# Tuning a helical minibinder against a lipocalin-like protein

The target is a lipocalin-like domain-containing protein from Bacteroidota.

Target sequence: MKHLIYFTFIMLCSTSQAQEVRPPKSTTEQFVGTWSLIAVENTNPDGSKTLPYGRNPVGLLVFTEAGDYALQILKATRPKVAAGDKNKATADENAALVQGNNSHFGSYTVHPEKRTIDFNVQHAFYPNWEGNVQVRSYKLENDILSYVVTNTTNGGAITATVVWKKK

Starting binder, 64 residues: NNAAMAQMYVNALELLQRRIEDVKAAGDDSEDAKEYLEELQDAYESVALAFGKWLREQMKKEAQ

The site spans several target strands, where hydrophobic Ile38, Ile144 and Val163 lie among charged Glu41, Arg115, Lys139, Glu141 and Lys165. Target loops add Arg55, Asn56, Asn142 and Asp143. The binder meets this surface with two helices.

Every structure and every effect on binding described here comes from calculation rather than experiment. Each round makes one or two swaps in the template, the best design so far.

## Round 1: Ala12Thr

Ala12Thr gives a better predicted binder and becomes the template. On helix 1, alanine has no consistent partner, whereas threonine just reaches target Ser146. The slightly larger side chain may begin to fill a gap, though so light a contact explains little.

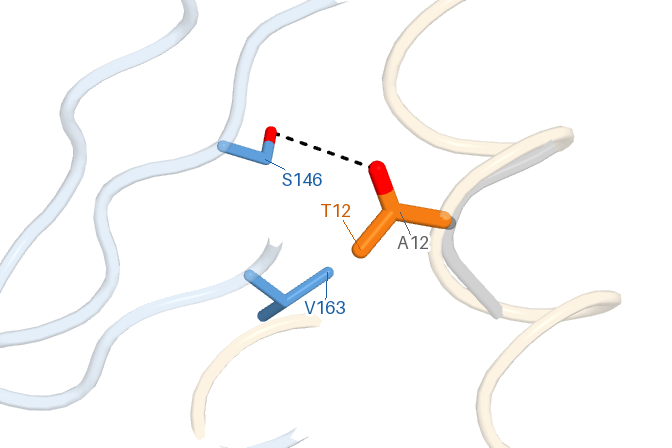
Ala12Thr near target Ser146 and Val163, with the old side chain gray, the new one orange and target residues blue. These views use one predicted model apiece and draw its polar contacts as dashes; some don't hold up in repeat predictions, and the text doesn't count them.

## Round 2: Tyr36Glu and Ala43Ile

With Tyr36Glu and Ala43Ile, both on helix 2, the design is expected to be a much weaker binder. Tyrosine hydrogen-bonds to the target backbone at Ile38 and Arg55, while glutamate only grazes target Asn56. Ile43 adds contacts with target Ile144 and Lys165, but binder Arg19 loses its salt bridge to target Glu41. Either swap could be responsible.

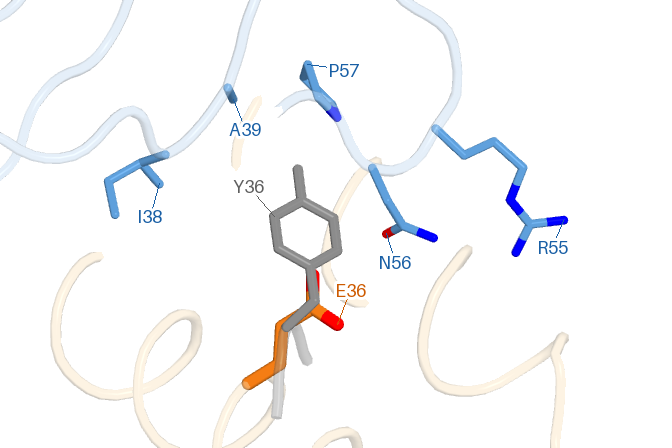
Tyr36Glu beside target Ile38, Arg55 and Asn56.

## Round 3: Leu40Met

Leu40Met makes a far poorer predicted binder. At this helix 2 position, both side chains merely brush target Ile38, so the contacts do not explain the loss. Branched leucine may support the binder's own packing better than flexible methionine.

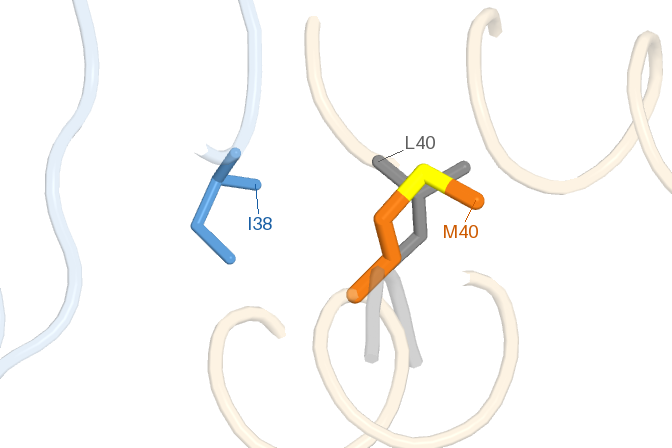
Leu40Met next to target Ile38.

## Round 4: Ala26Leu and Ala50Leu

Ala26Leu together with Ala50Leu yields a much poorer predicted binder. On helix 1, position 26 rests against target Arg55 either way. On helix 2, Leu50 presses against target Glu141 and Asn142, which alanine hardly reaches. Hydrophobic bulk may suit these polar neighbors poorly.

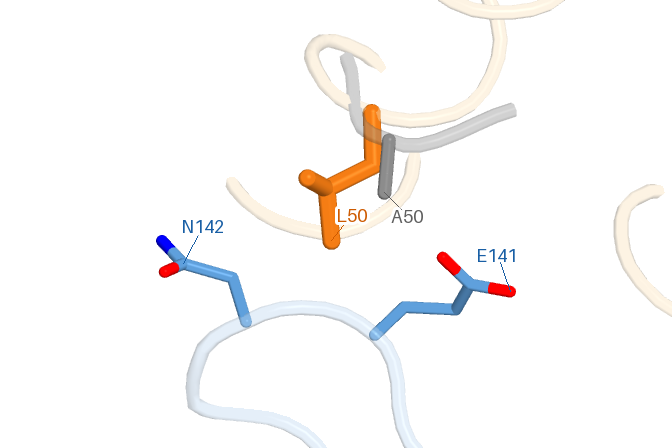
Ala50Leu with target Glu141 and Asn142.

## Round 5: Met5Gln and Thr12Leu

The design carrying Met5Gln and Thr12Leu is expected to be a stronger binder, and both helix 1 swaps enter the template. Like methionine, Gln5 lightly touches target Arg115, but it also approaches target Lys139 and Glu141, plausible company for a polar amide. Leu12 settles against target Ser146 and Val163, while binder Arg19 loses its salt bridge. This round alone cannot divide the credit.

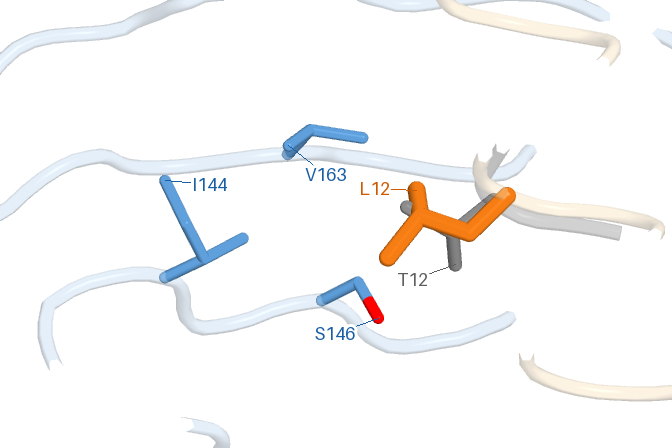
Thr12Leu among target Ile144, Ser146 and Val163.

## Round 6: Asp22Ala and Leu40Phe

Combining Asp22Ala with Leu40Phe produces a far poorer predicted binder. The variant cannot be placed reliably on the target, so its contacts are unknown. Alanine cannot keep the salt bridge from helix 1 to target Arg55, and phenylalanine may be too large for position 40.

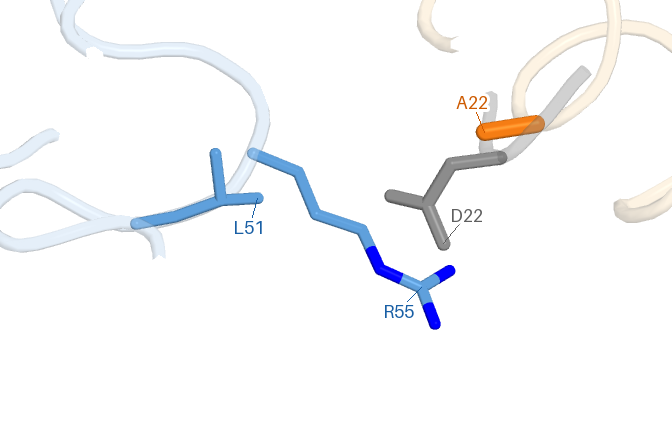
Asp22Ala near target Leu51 and Arg55.

## Round 7: Val47Tyr

Val47Tyr leaves predicted binding about the same, so valine stays. Tyrosine keeps the helix 2 contact with target Ile144 and extends to target Lys139 and Glu141. Binder Arg19 regains its salt bridge, but binder Ser46 loses a hydrogen bond to target Asp143. These changes may cancel.

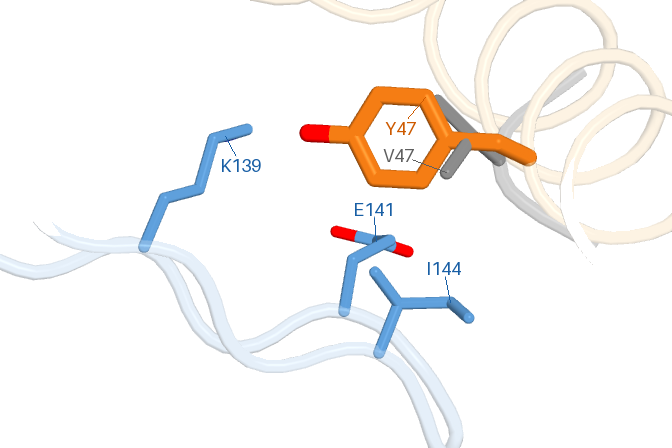
Val47Tyr beside target Lys139, Glu141 and Ile144.

## Round 8: Tyr36Glu

With Tyr36Glu alone, the design is expected to be a much weaker binder. Glutamate still lies against target Asn56 but lacks the hydrogen bond to the target's Ile38 backbone. Target Arg55 also loses its salt bridge with binder Asp22 and its packing with binder Ala26. The swap is therefore costly even without Ala43Ile, perhaps because tyrosine holds this whole region in place.

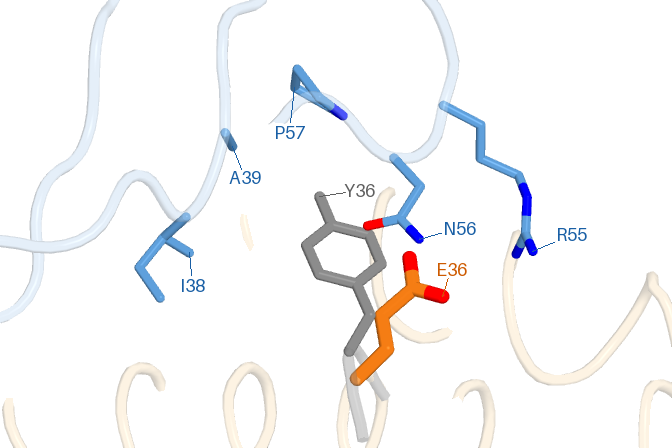
Tyr36Glu with target Ile38, Arg55 and Asn56.

## Round 9: Leu12Phe and Asp22Glu

Leu12Phe and Asp22Glu give a far poorer predicted binder. Phe12 stays on target Ser146 but trades target Val163 for Lys139 and Thr161. Glu22 preserves the salt bridge to target Arg55, yet neither it nor binder Ala26 now packs against that arginine. Either larger side chain could be disturbing how helix 1 sits.

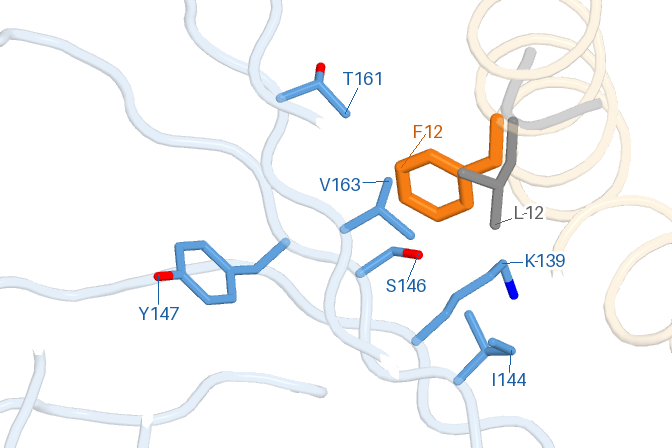
Leu12Phe among target Lys139, Ser146, Thr161 and Val163.

## Round 10: Ala33Thr

After Ala33Thr, the design is an equally good predicted binder, more or less, and the template is unchanged. Threonine adds a hydrogen bond from helix 2 to target Asn56, where alanine has no lasting contact. Such a bond may do little more than replace one made to water.

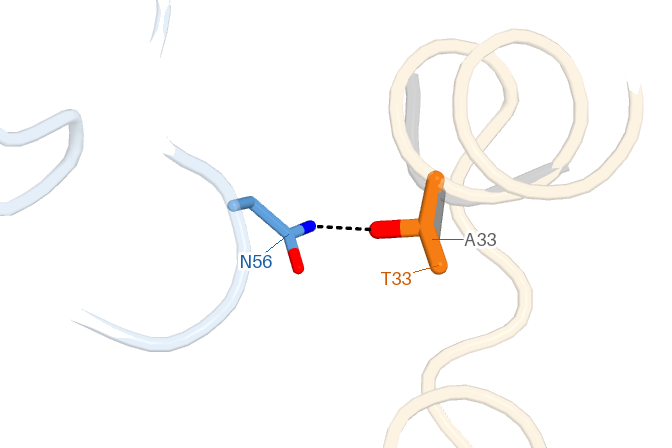
Ala33Thr next to target Asn56.

## Round 11: Leu40Ile and Ala43Lys

The Leu40Ile and Ala43Lys variant is expected to be a far weaker binder. Both original residues sit lightly against target Ile38, and no trustworthy arrangement emerges for the new complex. Lysine would bring a long, charged chain toward hydrophobic target Ile38 and Ile144, but the altered branching at position 40 may also matter.

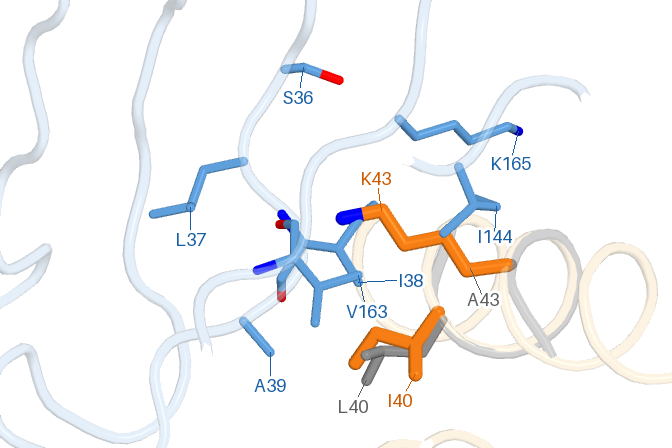
Ala43Lys and Leu40Ile, with the variant overlaid on the earlier pose, near target Ile38, Ile144, Val163 and Lys165.

## Round 12: Leu15Asn and Glu39Tyr

Leu15Asn paired with Glu39Tyr makes a much poorer predicted binder. On helix 1, leucine lies against target Glu41 and Thr161, while asparagine only skims target Arg55. On helix 2, Tyr39 hydrogen-bonds to the target's Leu37 backbone, replacing a faint touch on Ile38. The binder shifts, and its Met8 and Tyr9 leave target Lys139. Lost hydrophobic packing or the new ring could drive the move.

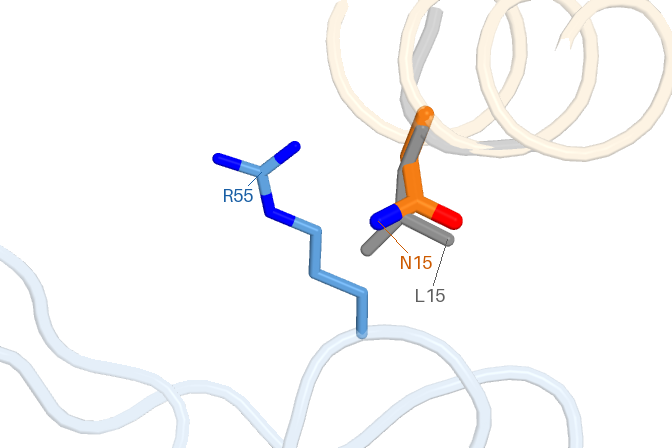
Leu15Asn near target Arg55, with the old binder overlaid on the new pose.

## Round 13: Leu12Thr

Leu12Thr produces a better predicted binder and is carried forward. Threonine gives up leucine's packing on target Ser146 and Val163 and hydrogen-bonds to target Lys139 and Glu141. Binder Tyr9 loses its bond to that glutamate, but the binder's Met8 backbone and Ser46 gain bonds to target Lys139 and Asn142, respectively. A small hydroxyl-bearing residue seems to suit this charged pair.

The new template differs from that of round 1 only by Met5Gln, so glutamine is itself favorable alongside Thr12.

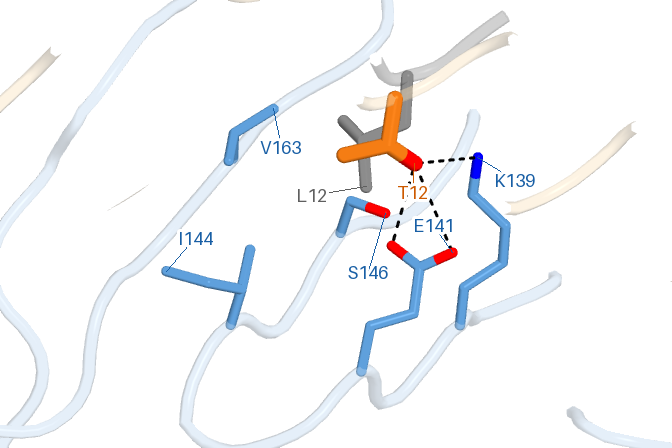
Leu12Thr among target Lys139, Glu141, Ser146 and Val163.

## Round 14: Arg19Phe

With Arg19Phe, a much weaker binder is expected. Arginine reaches from helix 1 across target Ala39 and Leu51 and pairs with target Glu41. Phenylalanine finds no stable partner, the binder moves, and its Thr12 hydrogen bonds disappear. An uncharged ring apparently cannot replace arginine's combination of reach and charge.

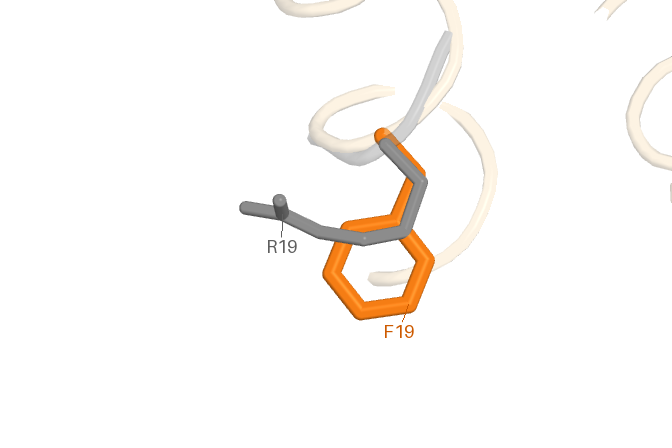
Arg19Phe, with the old binder overlaid on the new pose and no target residue near enough to draw.

## Round 15: Ala26Gln

The Ala26Gln variant is a far poorer predicted binder. Alanine fits against target Arg55, whereas the longer glutamine scarcely meets it. Further along helix 1, binder Met8 and Thr12 lose their hydrogen bonds to the target, although Tyr9 recovers its own. Extra bulk at one end may unsettle the whole helix.

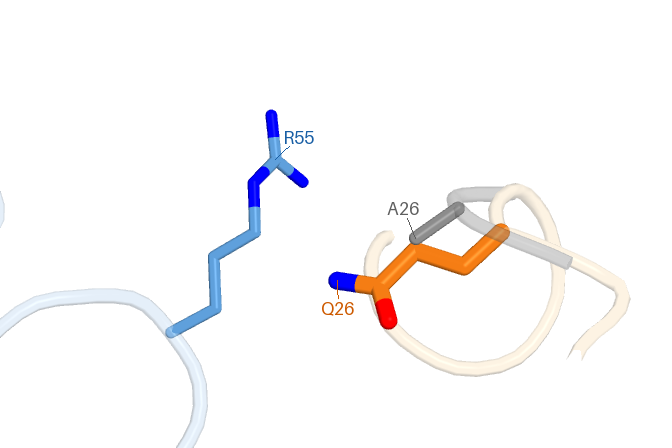
Ala26Gln beside target Arg55.

## Round 16: Ala50Leu

Ala50Leu by itself is expected to make a much weaker binder. Leucine keeps alanine's contact with target Asn142 and adds target Glu141, while binder Thr12 loses both its packing and its hydrogen bond there. Leucine probably crowds a carboxylate that is better served by a polar partner.

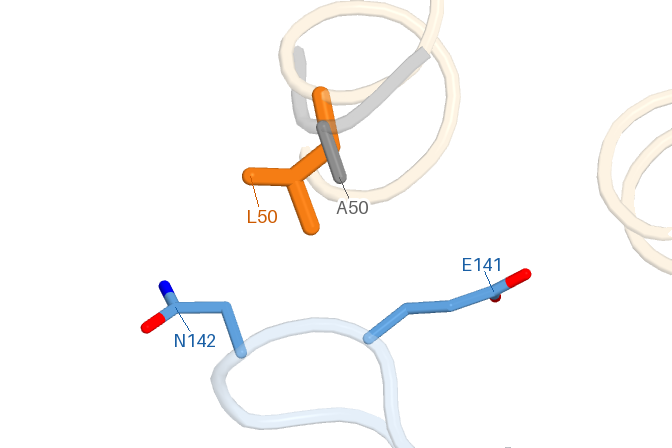
Ala50Leu near target Glu141 and Asn142.

## Round 17: Ser46Arg

Ser46Arg gives a poorer predicted binder. Serine on helix 2 hydrogen-bonds to target Asn142 and Asp143. Arginine still bonds to the asparagine and leans on target Ile144, but it brings its positive charge close to target Lys165, and binder Thr12 loses its hydrogen bonds. Repulsion and crowding may outweigh the added packing.

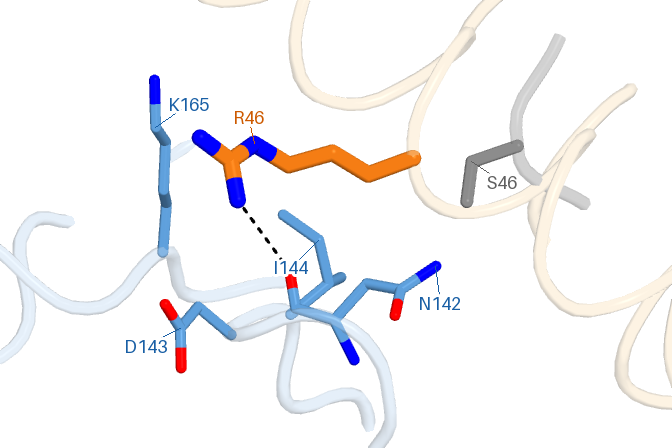
Ser46Arg with target Asn142, Asp143, Ile144 and Lys165.

## Round 18: Leu15Ile and Tyr36Arg

Leu15Ile with Tyr36Arg results in a much poorer predicted binder. Ile15 retains target Glu41 and Thr161 but misses Val163. Arg36 keeps the bond to the target's Ile38 backbone and adds bonds to target Arg55 and Asn56, while binder Met8 and Thr12 lose theirs. The shape of leucine, the ring of tyrosine or both may matter more than the new bonds.

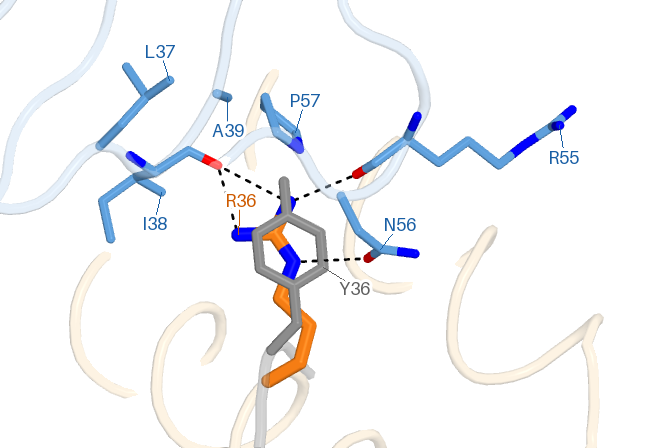
Tyr36Arg beside target Ile38, Arg55 and Asn56.

## What this target wants from a binder

The best design is the template from round 13. It differs from the start by Met5Gln and Ala12Thr and is expected to be a much stronger binder, with a confidently modelled interface.

Final sequence: NNAAQAQMYVNTLELLQRRIEDVKAAGDDSEDAKEYLEELQDAYESVALAFGKWLREQMKKEAQ

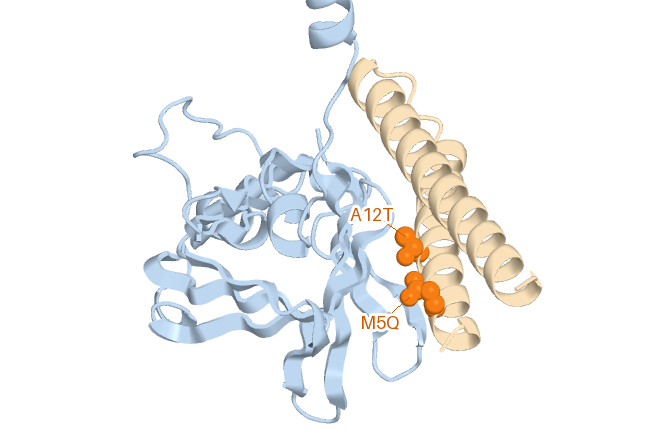
The final complex, with the target pale blue, the binder pale orange and side chains that differ from the start as orange spheres.

On binder helix 1, the predictions favor polar residues facing the target's charged strands: Gln5 for Arg115, and Thr12 for Lys139 and Glu141. Binder Leu15 supplies packing on target Thr161 and Val163. Complementary charges follow, with binder Arg18 and Arg19 meeting target Glu41 and binder Asp22 meeting target Arg55, though among these charges only Arg19 is tested alone.

On binder helix 2, they favor Tyr36, which hydrogen-bonds to the target's Ile38 backbone, and leucine at position 40 despite its slight contact. Binder Ala43 and Val47 cover target Ile38 and Ile144, and position 47 also tolerates tyrosine.

Where the binder faces target loops, the predictions favor small side chains: Ala26, Ser46 and Ala50. They argue against bulk at those positions, an acid at 36 and a phenylalanine at 19. Added contacts deserve particular caution when they come at the cost of the hydrogen bonds around binder Thr12.